Side-chain changes in a minibinder against an Erwinia antibiotic biosynthesis monooxygenase

The site on this Erwinia antibiotic biosynthesis monooxygenase poses a mixed chemical problem. Its strands present aliphatic and aromatic side chains among charged ones, with helices and a short loop alongside, so a binder must cover nonpolar surface while accommodating the neighboring charges. All structures here are modeled, and every effect on binding is a prediction drawn from them.

Target sequence: MSDKNIRIVAKFISAAGKADELKKVLSAGIKPARAEEGCLHYDLYRSVEDGNVFLFHETWKDAQSVDIHGGQPHTTRSNPGVISYQGQKF

Starting sequence of the 91-residue minibinder: SYEEARAEAYRLFEKVNRYPVGSEERRRAIRELMDFVRSAVRGRNFPNLPFPMSPEERRAAKERLLDVLEEALERGYRNLALLVLKILMAQ

Predicted structure:
Amino acid sequence: MSDKNIRIVAKFISAAGKADELKKVLSAGIKPARAEEGCLHYDLYRSVEDGNVFLFHETWKDAQSVDIHGGQPHTTRSNPGVISYQGQKF
Amino acid sequence: SYEEARAEAYRLFEKVNRYPVGSEERRRAIRELMDFVRSAVRGRNFPNLPFPMSPEERRAAKERLLDVLEEALERGYRNLALLVLKILMAQ
């Protein structure tokens, strides 16, 4: 069996009144994340029904690529107004 | 109509949740929901993106989210599945 790519869904919930600021910060991370060698896909979504809720869907080549991503400046910067974060690997 | 399609998707989603993870009844309910959702989103604009995407990128993202929905349902990740379903069924 070959190793599978690492798929991640990550949910962010902003505090009331902070969603547009959070959108800007999360969106700014998309191009740098997509430029990482191990990044296969990096998508951001915003819930229509609750504009405070954001979802990333990411595909990475391997676990090392995920670890490298977690240490990048564009990943570790402050995310203003986040009151909840939950990541799930598939 | 759009509202009717969303209501039907939510009804089918709740039907999945009636059955235990791994049961044959649940697998059949998941197939029914996924068939409905795939049909309902065919040809629709996918406007839940905070940034522009080409038509090709939108189609690929839609297919990836459909895969996430199905896997979340199979694994019993109810809250994730509902969030993804809401994104897919948005206008």

Changes always refer to the binder. Each design is compared with its parent, the best design up to that point.

The first design carries R64K and is expected to be a weaker binder. In the parent, Arg64 of helix 3 forms a salt bridge with target Asp43, hydrogen-bonds to His41 and rests against His41 and His57. The variant cannot be placed reliably, so its contacts are unknown. Lysine keeps the charge, which suggests that the reach or branched hydrogen bonding of arginine also matters.

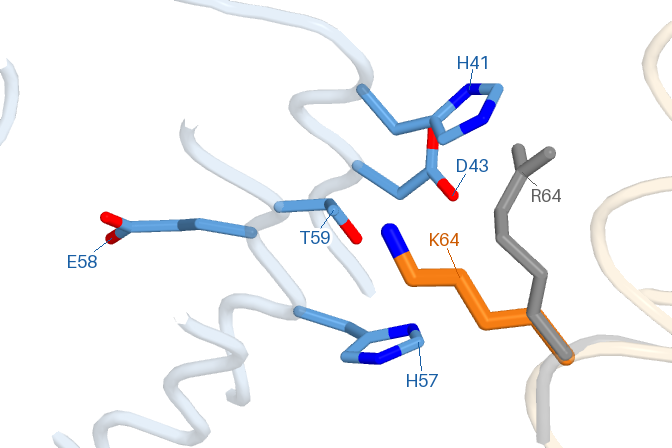
R64K overlaid on the parent's pose near target His41, Asp43 and His57, with the old side chain gray, the new one orange and target residues blue. Dashes in these pictures mark polar contacts in a single prediction; only those that persist from model to model count as bonds in the text.

The pair E71D and L80K scores below the parent. Binder Glu71, in helix 3, pairs with target Arg7 and touches Phe90, while Leu80, in helix 4, covers target Val9 and Phe90. The model finds no dependable pose for the variant. A shorter acid and a charge on a nonpolar patch are both plausible liabilities, but their effects cannot be separated.

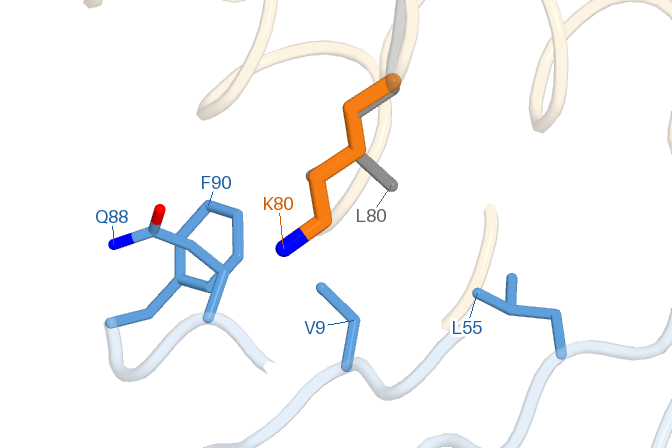
L80K overlaid on the parent's pose near target Val9, Leu55 and Phe90.

L65F is disfavored by the calculation. Binder Leu65, in helix 3, lies against target Tyr45, and with phenylalanine the placement of the binder becomes uncertain. The larger, rigid ring may not fit the space beside the tyrosine.

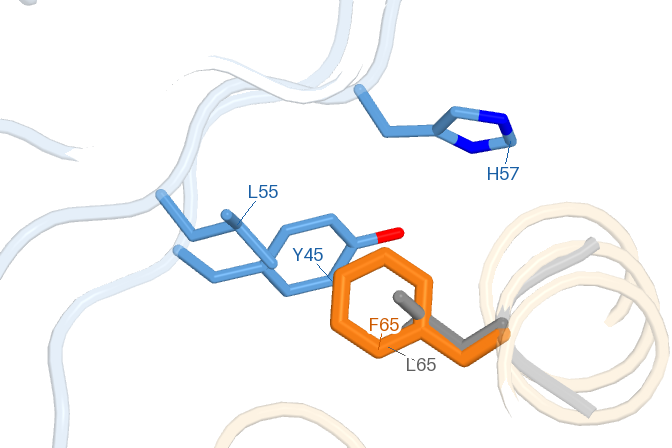
L65F overlaid on the parent's pose near target Tyr45, Leu55 and His57.

Combining F46S with I87V leaves predicted affinity about the same. In a binder loop, Phe46 touches target Tyr45, whereas serine makes no consistent contact. In helix 4, shortening Ile87 to valine keeps target Tyr45 but gives up Leu55. The lost contacts appear dispensable here, and the starting design remains the parent.

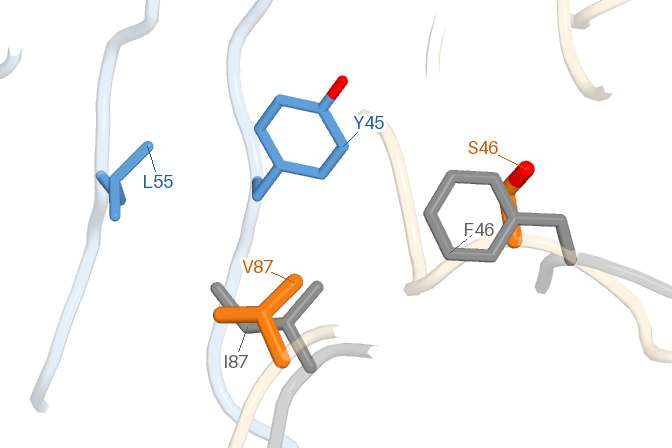
I87V and F46S with target Tyr45 and Leu55.

V68L is expected to enhance affinity greatly, and this design becomes the parent. Binder Val68, in helix 3, contacts target Val9 and His57. Leucine keeps both and extends to Phe90. Binder Leu80 also gains target Leu55, while Arg64 leaves His57. The longer side chain, branched farther from the backbone, probably fits this part of the sheet better and is also more at home in a helix.

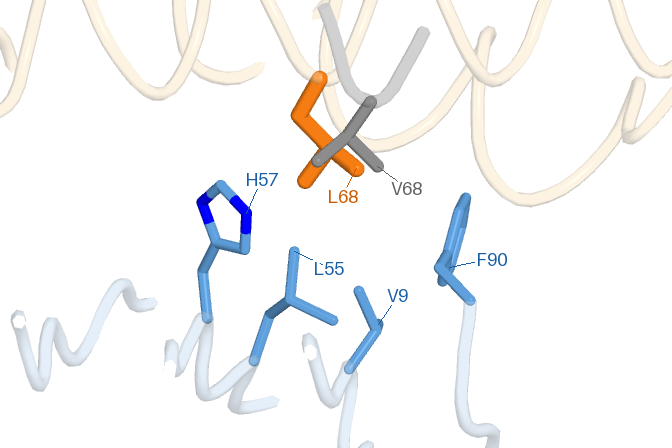
V68L with target Val9, Leu55, His57 and Phe90.

With N48W and R64Q, the design is expected to be a much weaker binder. Tryptophan at loop position 48 leans on target Val48, which asparagine only grazes. Binder Gln64 keeps the hydrogen bond and packing with target His41 but cannot form the salt bridge to Asp43, and Leu80 loses target Leu55. The missing ion pair is a reasonable suspect, although the tryptophan may share responsibility.

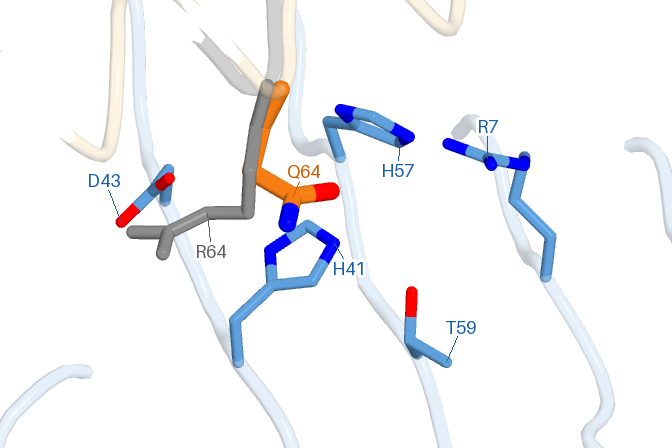
R64Q with target His41, Asp43 and His57.

R75K scores level with the parent and is not kept. Binder Arg75, in helix 3, rests on target Phe90, and lysine makes only marginal contact there. That packing seems to add little, at least when the positive charge is preserved.

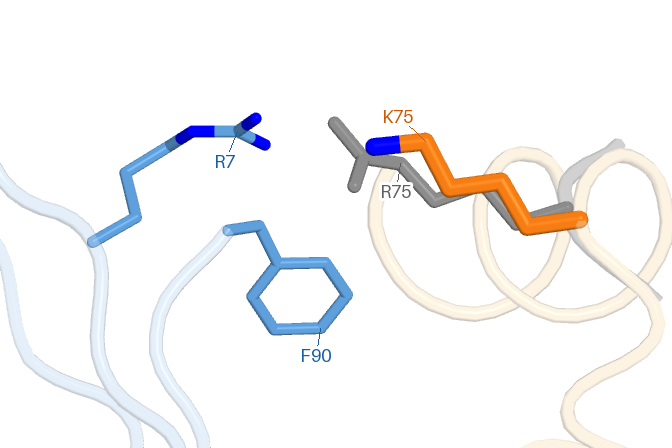
R75K with target Arg7 and Phe90.

M53Y is favored by the calculation and is carried forward. Binder Met53, in a loop, hardly reaches target Arg34. Tyrosine lies against that arginine and hydrogen-bonds to the backbone of target Leu44, so its ring and hydroxyl both find partners, which may explain the gain. Elsewhere, binder Glu57 and Lys86 form salt bridges with target Arg34 and Asp50, respectively, and Asn48 settles on target Val48. Binder Phe51, Arg75 and Leu80 lose their respective contacts with target Leu44, Phe90 and Leu55.

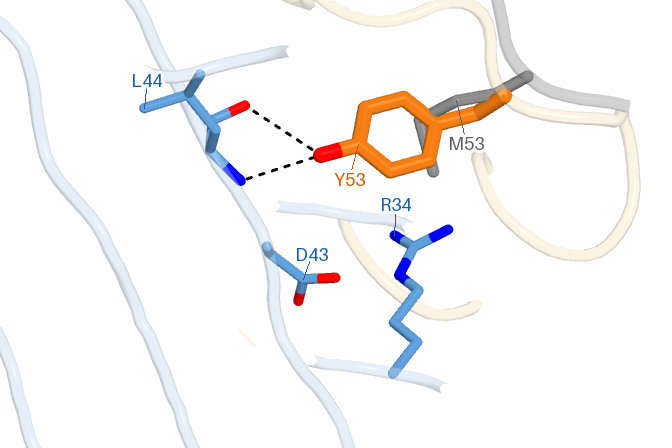
M53Y with target Arg34, Asp43 and Leu44.

The reversion L68V is expected to reduce affinity sharply. Valine still touches target His57 and Phe90 but loses Val9. Binder Asn48 and Tyr77 come away from target Val48 and Phe90, and the bridge from Lys86 to target Asp50 disappears. These scattered losses suggest that position 68 influences how the whole binder sits.

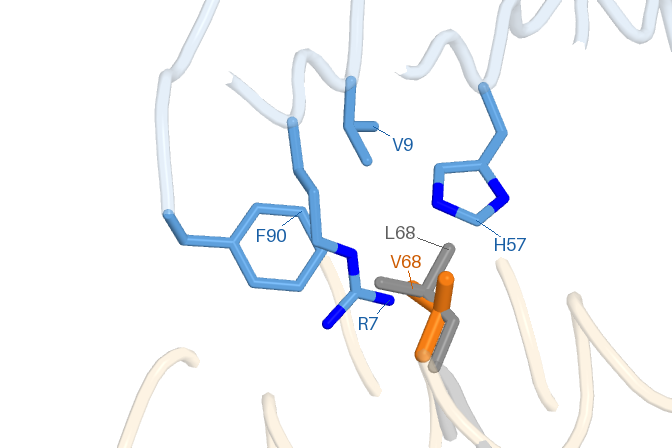
L68V with target Val9, His57 and Phe90.

F46I together with I87M makes no appreciable difference to the calculation, and the parent stands. Binder Ile46 lacks the contact of phenylalanine with target Tyr45, while Met87 keeps target Tyr45 and Leu55 and adds Ser47. Binder Asn48 gains a backbone hydrogen bond to target Arg46, but hydrogen bonds from Tyr10 to target Glu49 and from Pro50 to target Ser27 are lost. Gains and losses may roughly cancel.

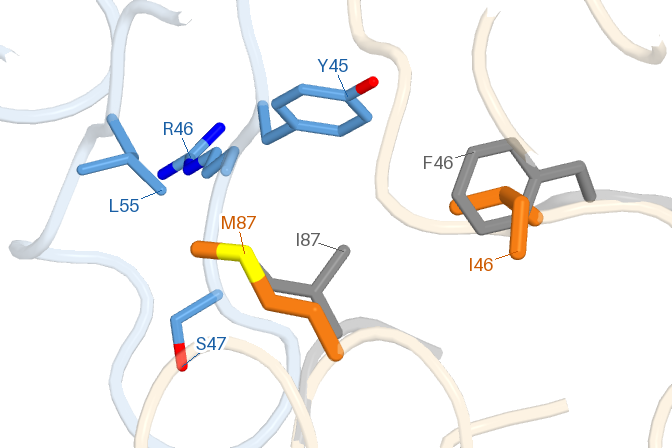
I87M and F46I with target Tyr45, Ser47 and Leu55.

For E71W, predicted affinity is essentially unchanged, and the parent is retained. Tryptophan exchanges the salt bridge with target Arg7 for packing against it and keeps contact with Phe90. Binder Leu68 loses target Phe90 and Tyr77 loses Gln88, while the backbone bond from Asn48 to target Arg46 appears and that from Pro50 to target Ser27 goes. An indole against arginine seems to serve about as well as the ion pair.

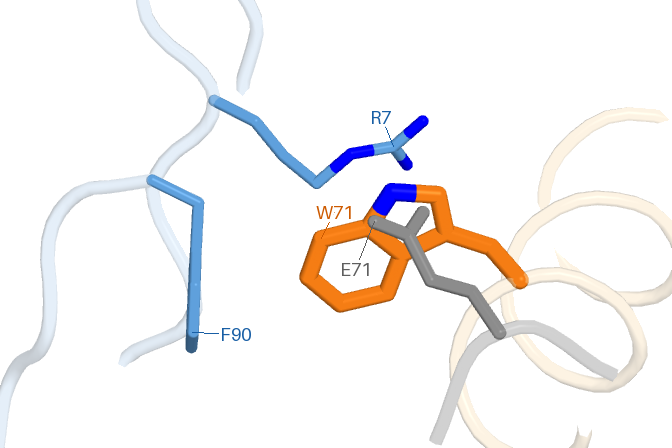
E71W with target Arg7 and Phe90.

R75M scores below the parent. Methionine packs against target Phe90, which arginine now only brushes, but binder Asn48 loses target Val48 and Pro50 loses Ser27 and Arg46. The local contact does not explain the decline. Since lysine is tolerated, position 75 may benefit from a charged side chain.

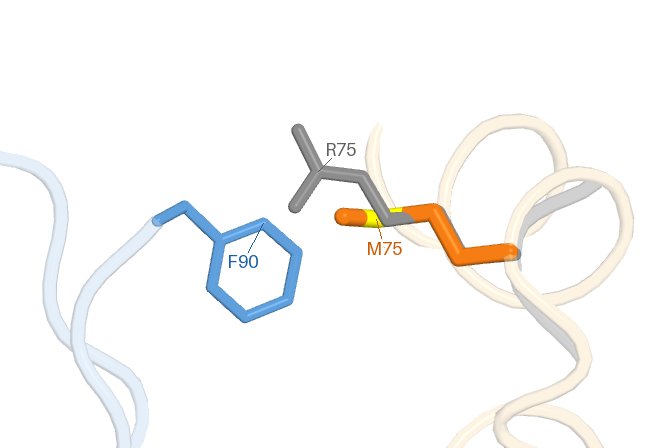
R75M with target Phe90.

E71W combined with A90Y is expected to be a stronger binder, and both changes pass into the parent. Binder Trp71 again lies on target Arg7 and Phe90. Near the binder's C terminus, Ala90 touches only target Val48, whereas Tyr90 spans Val48 and Glu49 and hydrogen-bonds to the glutamate, which binder Tyr10 no longer does. Binder Leu68 again loses target Phe90. Because E71W alone is neutral on the same parent, the gain points to A90Y, at least in this combination. Tyrosine plausibly suits a loop that has a nonpolar residue next to an acid.

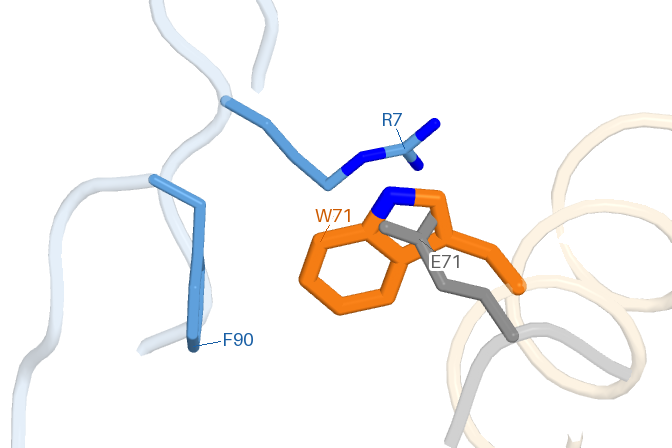
E71W with target Arg7 and Phe90.

On this parent, L68V is disfavored by the calculation. Leucine now contacts only target His57, and valine touches Val9 as well, but binder Tyr77 loses target Phe90 and Leu83 loses Leu55. The value of leucine may lie in helix geometry and the seating of its neighbors more than in its own contacts.

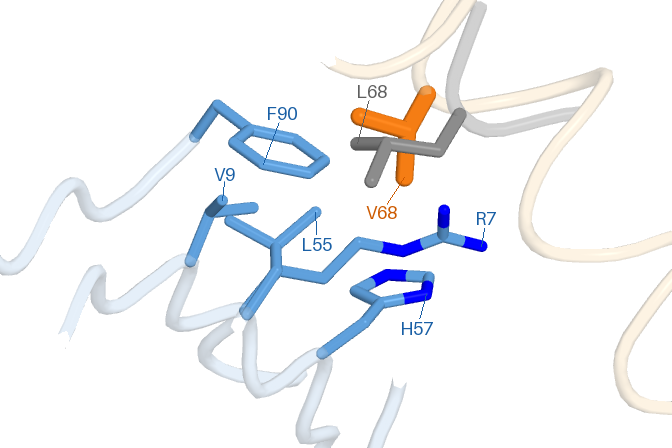
L68V with target Val9, Leu55, His57 and Phe90.

L49G with M89L is expected to reduce affinity. Binder Leu49, in a loop, covers target Tyr45, while glycine only skims Leu44 and Tyr45. Neither residue at position 89, in helix 4, contacts the target consistently. Lost packing and a more flexible loop are the likelier causes, though the two changes are not tested apart.

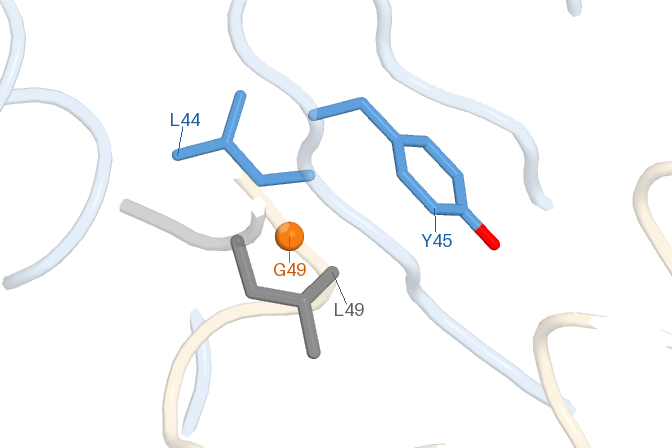
L49G with target Leu44 and Tyr45.

P50I scores on a par with the parent and is not adopted. Like proline, isoleucine at this loop position contacts target Lys23, Leu44 and Tyr45. It adds Arg46 and a backbone hydrogen bond to Leu44, consistent with the amide hydrogen that proline lacks. Binder Tyr53 and Leu68 gain contacts with target Tyr42 and Arg7, while Ala61 loses Tyr45. The loss of proline's rigidity may offset the additions.

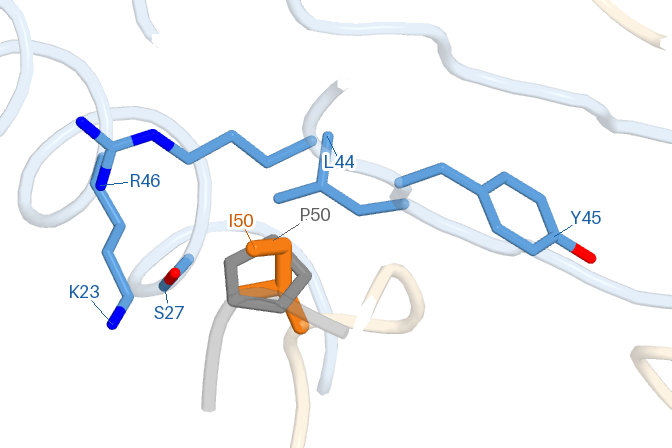
P50I with target Lys23, Leu44, Tyr45 and Arg46.

The L65K design is expected to be a weaker binder. Lysine still lies against target Tyr45, and binder Arg64 moves into closer contact with Asp43. However, binder Ala61 loses target Tyr45, Phe51 loses Ser27, and Asn48 loses its backbone bond to Arg46. Together with the phenylalanine result, this suggests that position 65 needs a nonpolar side chain of moderate size.

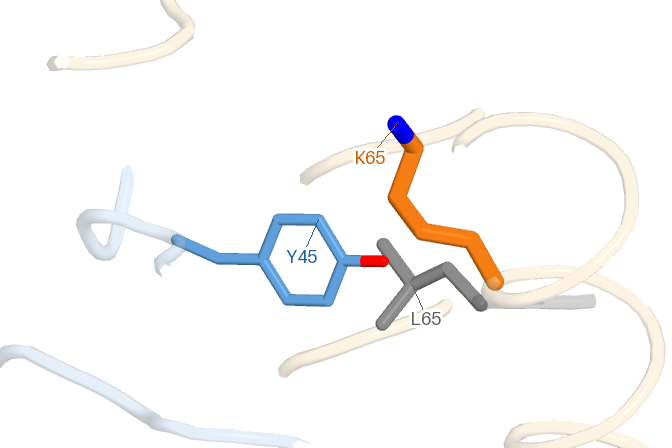
L65K with target Tyr45.

L68I scores far below the parent. Isoleucine touches target His57 just as leucine does, but binder Leu83 loses target Leu55, and the hydrogen bonds from Asn48 to target Arg46 and from Tyr90 to target Glu49 vanish. The two residues are isomers, so shape is the likely issue: isoleucine, like valine, branches at the beta carbon.

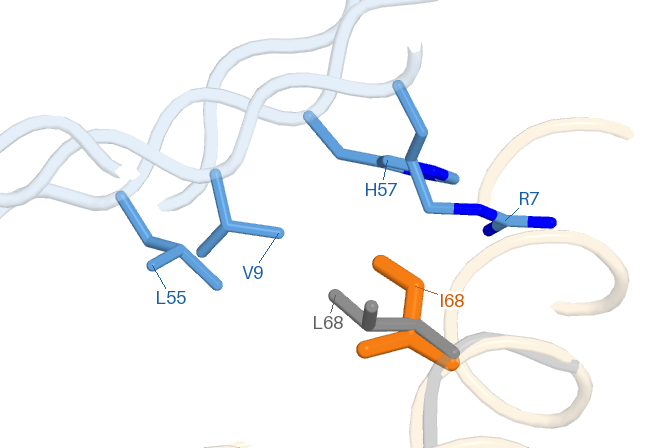
L68I with target Arg7, Val9, Leu55 and His57.

The best design overall carries M53Y, V68L, E71W and A90Y. It is expected to be a much stronger binder than the starting design, and its interface is modeled with confidence.

Final sequence: SYEEARAEAYRLFEKVNRYPVGSEERRRAIRELMDFVRSAVRGRNFPNLPFPYSPEERRAAKERLLDLLEWALERGYRNLALLVLKILMYQ

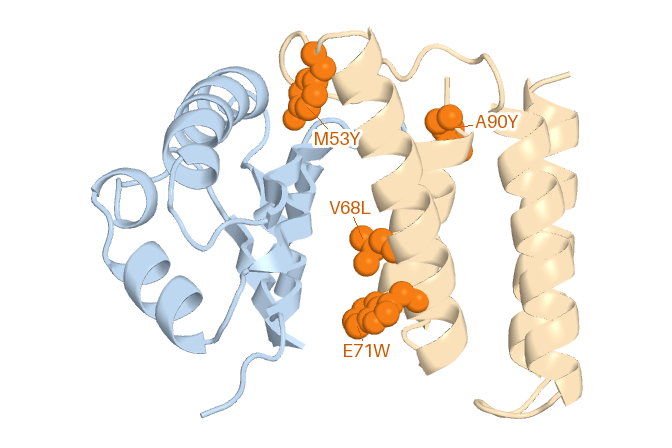
The final complex, with the target pale blue, the binder pale orange and the side chains that differ from the start as orange spheres.

The predictions favor a binder that covers the target's sheet with well-fitted aliphatic side chains. Leucine at binder position 68, beside target His57, is the clearest preference. Leu65, Leu49 and Ile87 surround target Tyr45, while Leu80 covers target Val9 and Leu83 covers Lys11, Val53 and Leu55. Arginine is preferred at binder position 64, where it pairs with target Asp43 despite the nearby like charge of Arg34. Tyrosine is favored at binder position 90, against target Val48 and Glu49, and at position 53, although its contacts with target Arg34 and Leu44 are not evident in the final model.

Binder position 71 accepts glutamate or tryptophan opposite target Arg7, position 75 accepts arginine or lysine, and positions 46, 50 and 87 tolerate the changes tried. The calculations argue against beta-branched residues at 68, phenylalanine or lysine at 65, lysine at 64 and methionine at 75. Glutamine at 64, glycine at 49 and lysine at 80 are also suspect, though each is seen only alongside another change.